# Reading a nanobody interface with flavodoxin

The target is a bacterial flavodoxin, a small electron-transfer protein. The site is made mostly of loops, where a run of threonines and serine lies near aromatic and acidic side chains.

Target sequence: MKIGLFYGTTSAATEEVANLIQENLESCEVELFDIYKEPLEKISEFENIIIGCPTWDIGLLQEDWRSKFDELDSIDFSNKKVAYFGCGDQHVYSGTFLDALGTLEEKITAKGGSTIGLWPVDGYSFDYSKAQKDDKFVGLGIDNDNEPELTEERVEAWCKQIESEFA

Starting nanobody: QVQLVESGGGLVQPGGSLRLSCAASGFTIEDSAMEWVRQAPGKGPEWIAVIFADGYTERTDSTKGRFTISRDNAKNTLYLQMTSLKPEDTALYYCAKGHDGRSFLSYPYRGPGTQVTVSS

Every structure here, and every gain or loss in binding, is computed rather than measured. Numbering is sequential along each chain, with no antibody scheme. Residues are the binder's unless marked as the target's. Each trial modifies the reference, the best design so far, and is compared with it.

## CDR3 and position 35

Problem 1. Gly98 in CDR3 only grazes target Thr10 and Trp56. Would you say Gly98Arg pushes predicted affinity up or down?

Solution. Down, by a lot. The variant finds no reliable docking position, perhaps because there is little room here for a long side chain.

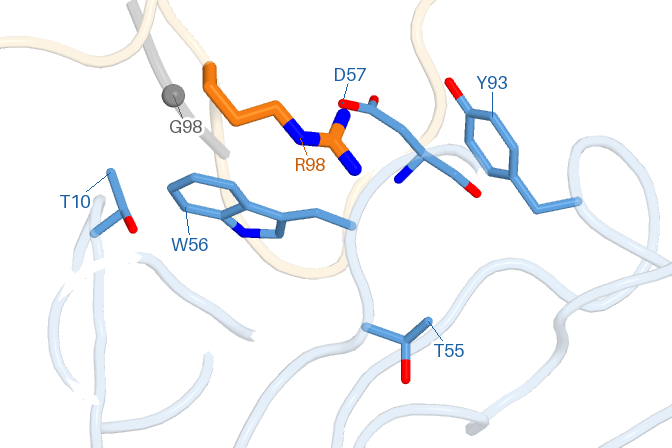
Gly98Arg, with the old side chain gray, the new one orange, and target residues, including Thr10 and Trp56, blue. The close-ups each come from a single predicted structure, whose polar contacts are dashed; the text follows the consensus of the predictions, so the two can differ.

Problem 2. Glu35 in CDR1 lies near the like-charged target Asp57, while Arg102 in CDR3 touches target Ala13 and forms a salt bridge with target Asp145. Is the Glu35Tyr, Arg102Asn variant a weaker or stronger partner?

Solution. Much weaker, the prediction suggests. No dependable complex emerges, and the blame cannot be divided between the substitutions.

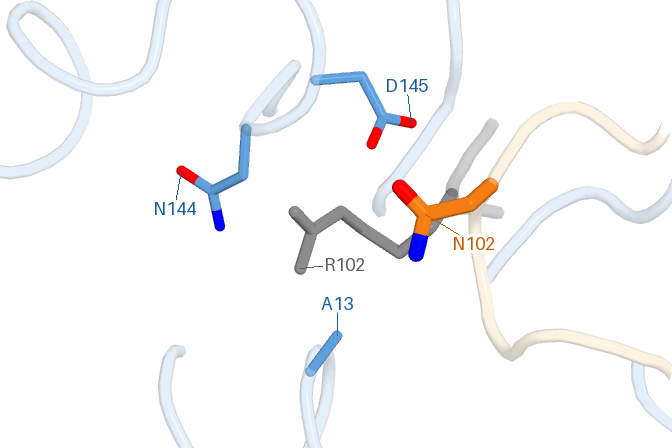
Arg102Asn beside target Ala13, Asn144 and Asp145.

Problem 3. Asp100 in CDR3 hydrogen-bonds to target Thr9 and Thr14 and to the backbone of target Thr10, Ser11, Ala13 and Thr14. True or false: with Asp100Ser, the nanobody no longer binds as well as the reference.

Solution. True; it is predicted to bind far less well, and its placement becomes uncertain. The target loop seems to cradle a carboxylate with hydroxyls and backbone amides, and serine has neither the charge nor the reach to replace it.

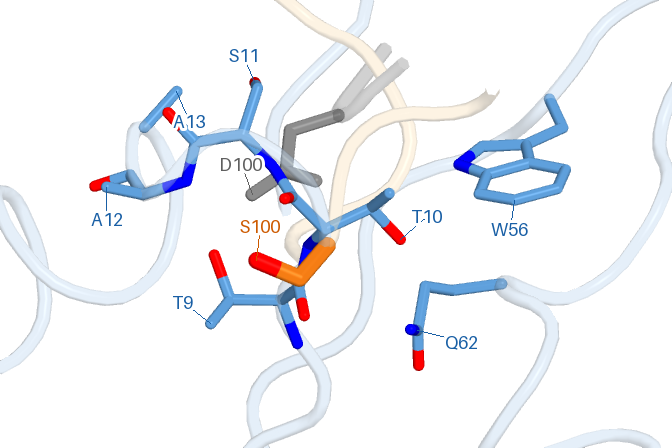
Asp100Ser, laid onto the earlier design's pose, with target Thr9 through Ala13.

## CDR2, CDR1 and the threonine-rich target loop

Problem 4. Ala53 in CDR2 just brushes target Glu63. Can you tell whether Ala53Arg improves or worsens binding?

Solution. It improves predicted binding, and this variant becomes the reference. Arg53 forms salt bridges with target Glu63 and Asp64, and its backbone hydrogen-bonds to that glutamate. Elsewhere, His99 trades target Trp56 for target Ser11, and Ala33 loses its backbone bond to target Glu63. A long, positive side chain probably suits this acidic pair.

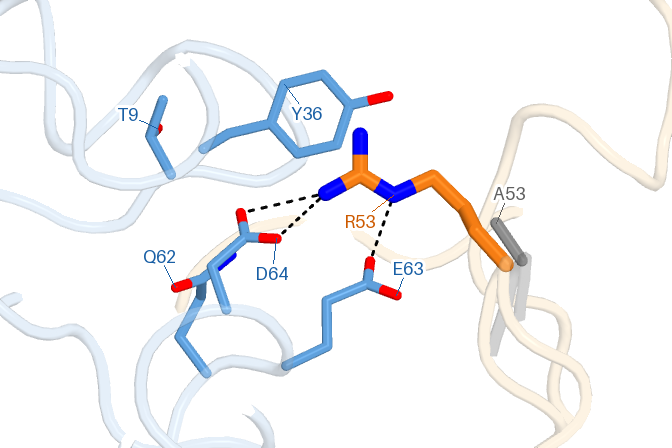
Ala53Arg near target Glu63 and Asp64, with the old binder laid onto the new pose.

Problem 5. Asp100 now hydrogen-bonds to target Trp56 as well as the threonine-rich loop. Does Asp100Tyr reduce affinity?

Solution. Yes, computed affinity falls sharply, leaving no credible binding arrangement. Tyrosine, like serine, offers a hydroxyl where a carboxylate seems needed, and its ring may also crowd the loop.

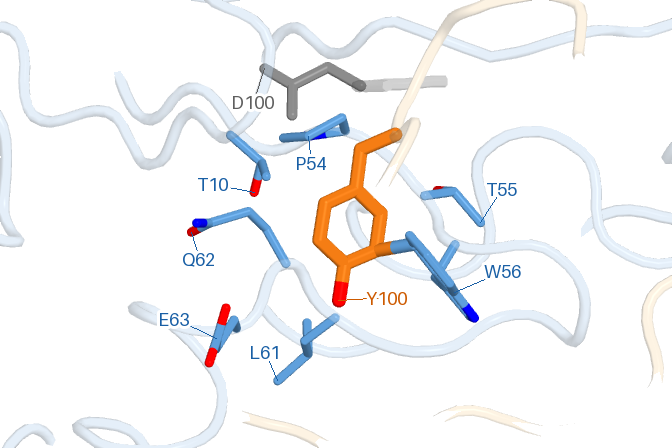
Asp100Tyr among target Thr10, Pro54 and Trp56.

Problem 6. Ala33 in CDR1 rests against target Trp56. In your opinion, does Ala33Asp move affinity up or down?

Solution. Far down in the prediction, with no settled placement on the target. A charge pressed against an aromatic ring, near target Glu63, is probably costly.

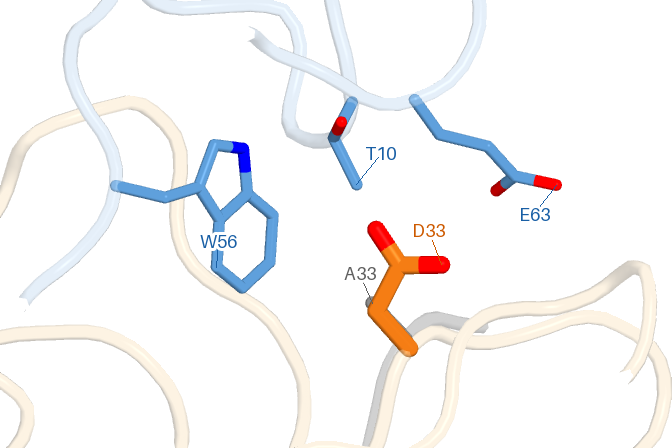
Ala33Asp with target Thr10, Trp56 and Glu63.

Problem 7. Arg53 pairs with target Glu63 and Asp64, and Arg102 contacts target Asn144 and Asp145. Do Arg53Lys and Arg102Asn together make a weaker or stronger partner?

Solution. Weaker, as modelled. Lys53 keeps only the salt bridge to target Asp64. Asn102 turns to the backbone of target Thr55 and Asp57 and lies against target Trp56 and Tyr93. Each position gives up a salt bridge, so either could be responsible.

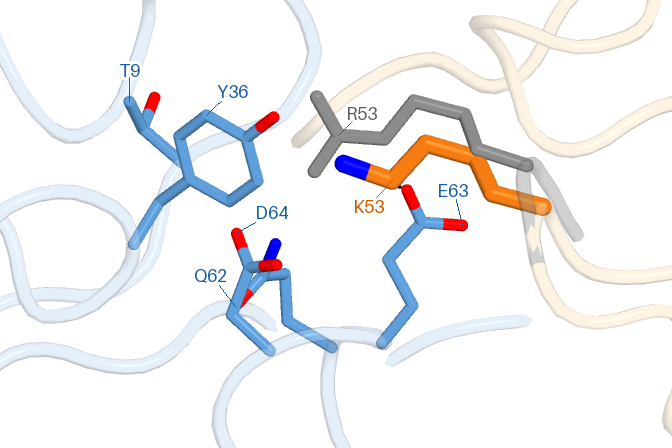
Arg53Lys facing target Glu63 and Asp64.

## Along CDR3, with position 56

Problem 8. His99 in CDR3 touches and hydrogen-bonds to target Ser11. True or false: with His99Leu, binding falls short of the reference.

Solution. False; predicted binding improves, and Leu99 is carried forward. It touches target Ser11 without the hydrogen bond, while Arg53, Asp100 and Ser103 gain packing against target Thr10, Ser11 and Asp89, respectively. The benefit may come from closer seating of these other residues.

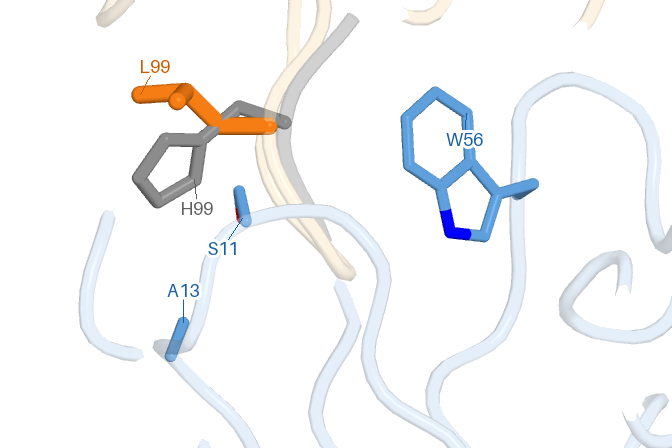
His99Leu beside target Ser11, Ala13 and Trp56.

Problem 9. Tyr56 in CDR2 leans on target Arg66, and Asp100 still grips the threonine-rich loop. Can you say whether Tyr56Ile with Asp100Ser improves or worsens binding?

Solution. The pair greatly worsens predicted binding and yields no trustworthy complex. Asp100Ser was very damaging alone and could account for this, so little is learned about Ile56.

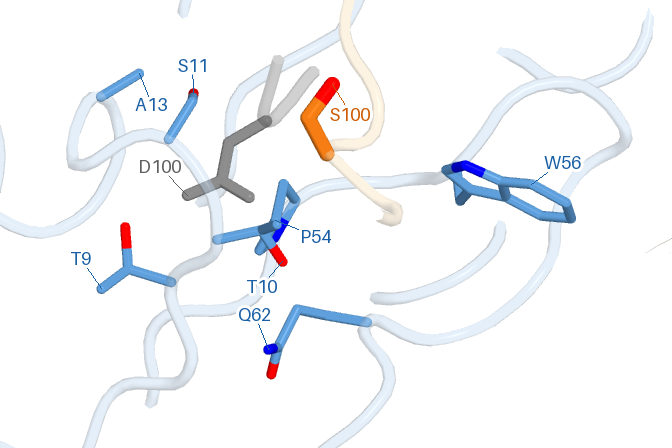
Asp100Ser with target Thr9, Thr10, Ser11 and Trp56.

Problem 10. Gly98 makes only glancing contact with target Ser11 and Trp56. Does Gly98Pro reduce affinity?

Solution. Yes, modelled affinity decreases. Pro98 packs against target Trp56, Arg53 shifts from target Thr10 to target Tyr36, and Phe52 loses target Leu60. Proline restricts the backbone, and the resulting adjustments may cost more than the new contact returns.

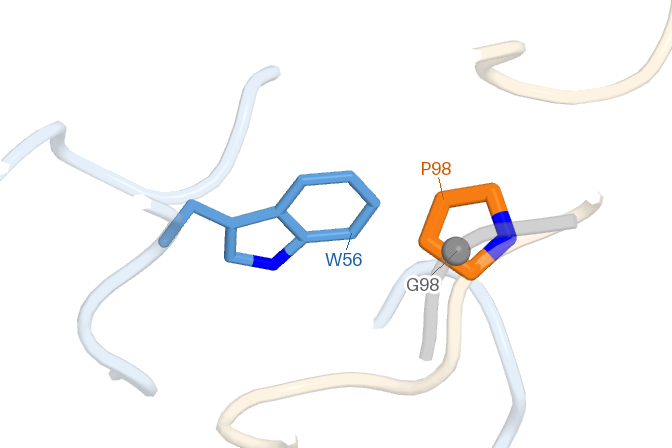
Gly98Pro next to target Trp56.

Problem 11. Gly98 skims target Ser11 and Trp56, while Ser103 in CDR3 hydrogen-bonds to target Asp89 and Asp145 and touches target Val92 and Tyr93. Is the Gly98Phe, Ser103Thr variant a weaker or stronger partner?

Solution. It is expected to be much weaker and cannot be placed with confidence. Crowding at position 98 would echo Gly98Arg, though the added methyl of Thr103 may also contribute.

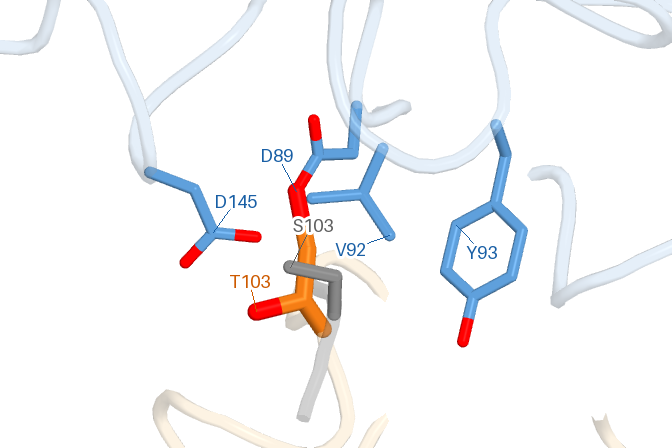
Ser103Thr among target Asp89, Val92, Tyr93 and Asp145.

Problem 12. The Ser103 hydroxyl bonds to target Asp89 and Asp145. True or false: with Ser103His, the nanobody binds less well than the reference.

Solution. True, by prediction. His103 still touches the same target residues and keeps the backbone bond to target Asp145, but the side-chain hydrogen bonds vanish, and Leu105 loses target Val92. A small hydroxyl seems to fit these acids better than a ring.

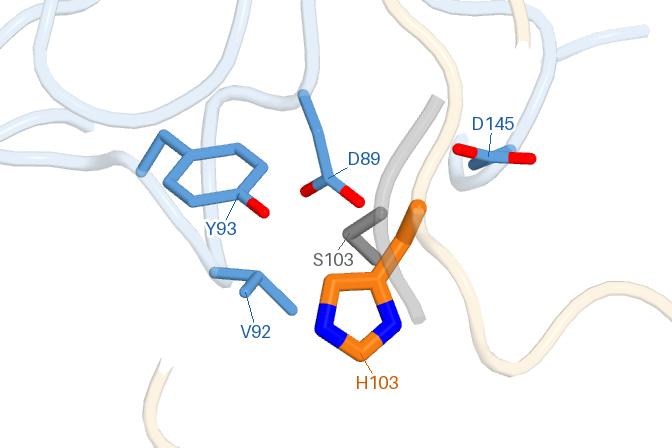
Ser103His among target Asp89, Val92, Tyr93 and Asp145.

Problem 13. Gly98 scarcely meets target Ser11 and Trp56, and Arg102 forms a salt bridge with target Asp145. True or false: with Gly98Pro and Arg102Ser, binding falls below that of the reference.

Solution. False; computed binding is better, and both substitutions join the reference. Pro98 rests on target Trp56, and Ser102 hydrogen-bonds to target Asp145. Arg53 again moves to target Tyr36, while Leu99 and Asp100 lose packing against target Ser11. Since Gly98Pro alone hurt the same reference, Ser102 makes the difference, at least alongside proline. The contacts do not explain why.

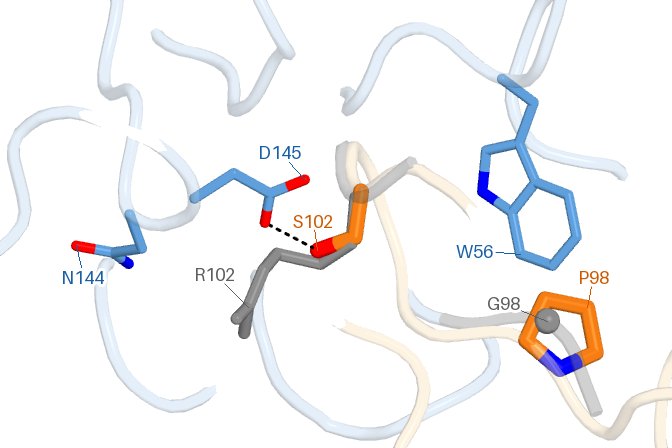
Arg102Ser and Gly98Pro with target Trp56, Asn144 and Asp145.

## Facing target Asp57, Glu63 and Asp64

Problem 14. Glu35 remains close to the negative charge of target Asp57. Can you tell whether Glu35Thr improves or worsens binding?

Solution. It worsens predicted binding severely, despite removing an apparent repulsion. Thr35 makes no lasting target contact. Asp100 loses its hydrogen bond to target Trp56 and Ser103 its bond to target Asp89, although contacts with target Ala13 and Arg66 are gained. Glu35 may help position CDR3, but its own contacts do not explain the loss.

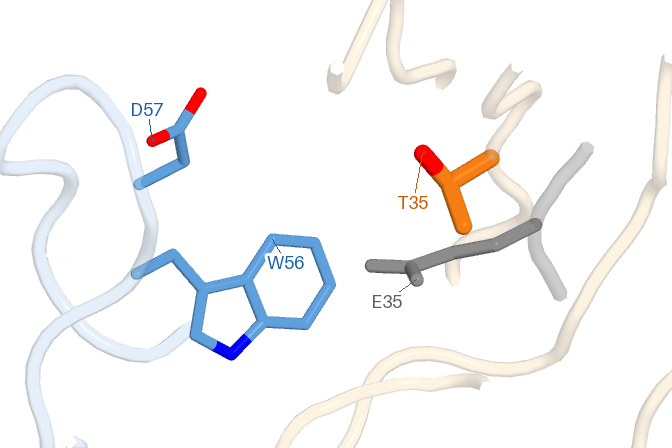
Glu35Thr near target Trp56 and Asp57.

Problem 15. Arg53 lies against target Tyr36 and forms salt bridges with target Glu63 and Asp64. Does Arg53Ala reduce affinity?

Solution. Yes, predicted affinity drops. Alanine hardly reaches target Glu63, which suggests that arginine's length and charge still matter in this reference.

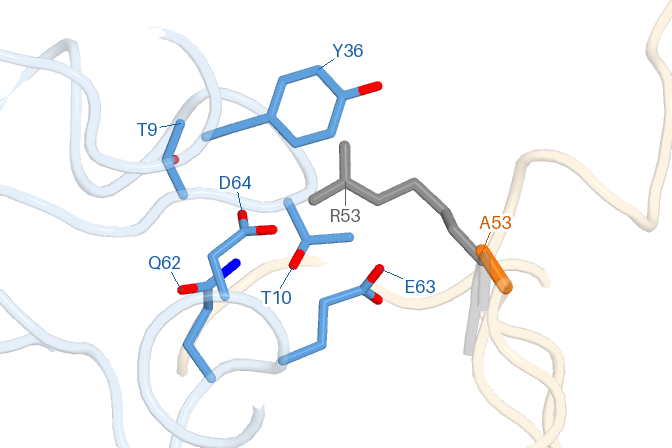
Arg53Ala with target Tyr36, Glu63 and Asp64.

Problem 16. Starting again from Arg53 and its contacts with target Tyr36, Glu63 and Asp64, which way do you think Arg53Thr pushes affinity?

Solution. Down, as computed. Thr53 touches target Glu63 and hydrogen-bonds to it through both side chain and backbone, but these neutral bonds apparently cannot replace the salt bridges.

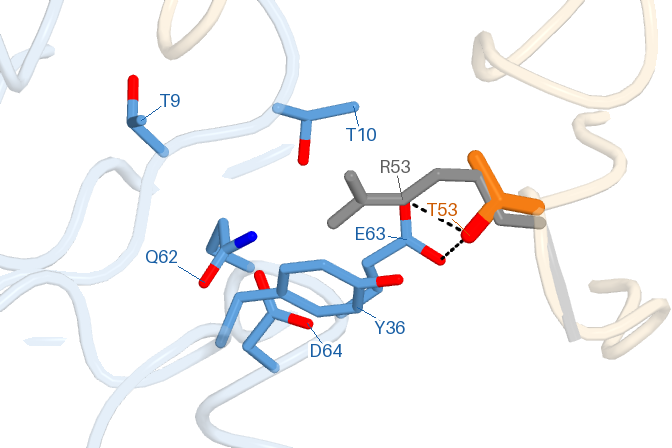
Arg53Thr with target Tyr36, Glu63 and Asp64.

Problem 17. Arg53 also bonds to target Glu63 through its backbone. Is the Arg53Pro variant a weaker or stronger partner?

Solution. Far weaker in the prediction, with no convincing bound structure. Proline removes both the charge and the backbone NH and may distort CDR2, which could explain the larger loss.

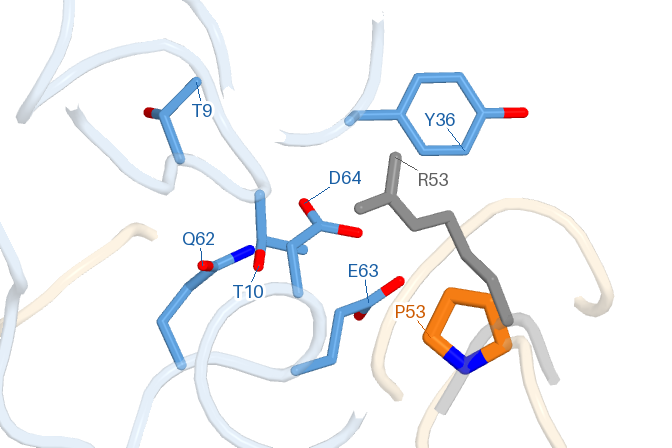
Arg53Pro with target Tyr36, Glu63 and Asp64.

Problem 18. Arg53 spans target Glu63 and Asp64. True or false: with Arg53Ser, the nanobody no longer binds as well as the reference.

Solution. True; it is expected to bind less well. Ser53 hydrogen-bonds to target Glu63 but is probably too short to engage both acids, and it carries no charge.

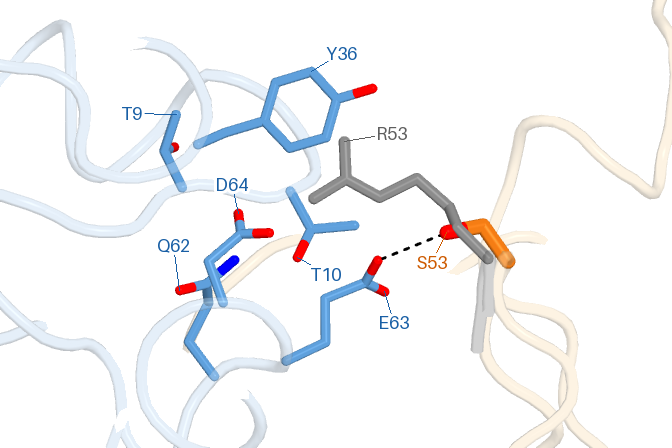
Arg53Ser with target Tyr36, Glu63 and Asp64.

## The whole interface

The best design comes from trial 13 and carries Ala53Arg, Gly98Pro, His99Leu and Arg102Ser. It is predicted to bind far better than the start, with a confidently modelled interface.

Final sequence: QVQLVESGGGLVQPGGSLRLSCAASGFTIEDSAMEWVRQAPGKGPEWIAVIFRDGYTERTDSTKGRFTISRDNAKNTLYLQMTSLKPEDTALYYCAKPLDGSSFLSYPYRGPGTQVTVSS

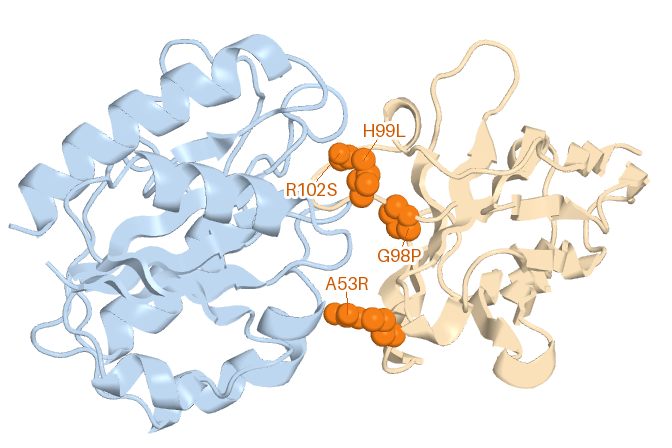
The final complex, with the target pale blue, the binder pale orange, and side chains that differ from the start as orange spheres.

The predictions favor an aspartate at binder position 100 for the target's threonine-rich loop, an arginine at 53 for target Glu63 and Asp64, and a small hydroxyl at 103 for target Asp89 and Asp145. They also favor leucine at 99, alanine at 33 against target Trp56, and keeping Glu35 despite its like-charged neighbor. Ser102 and Pro98 are favored as a pair: proline alone does harm, and serine alone is untested.

They argue against bulky side chains at 98, a ring at 103, an acid at 33, losing the carboxylate at 100 or 35, and short neutral residues at 53, above all proline.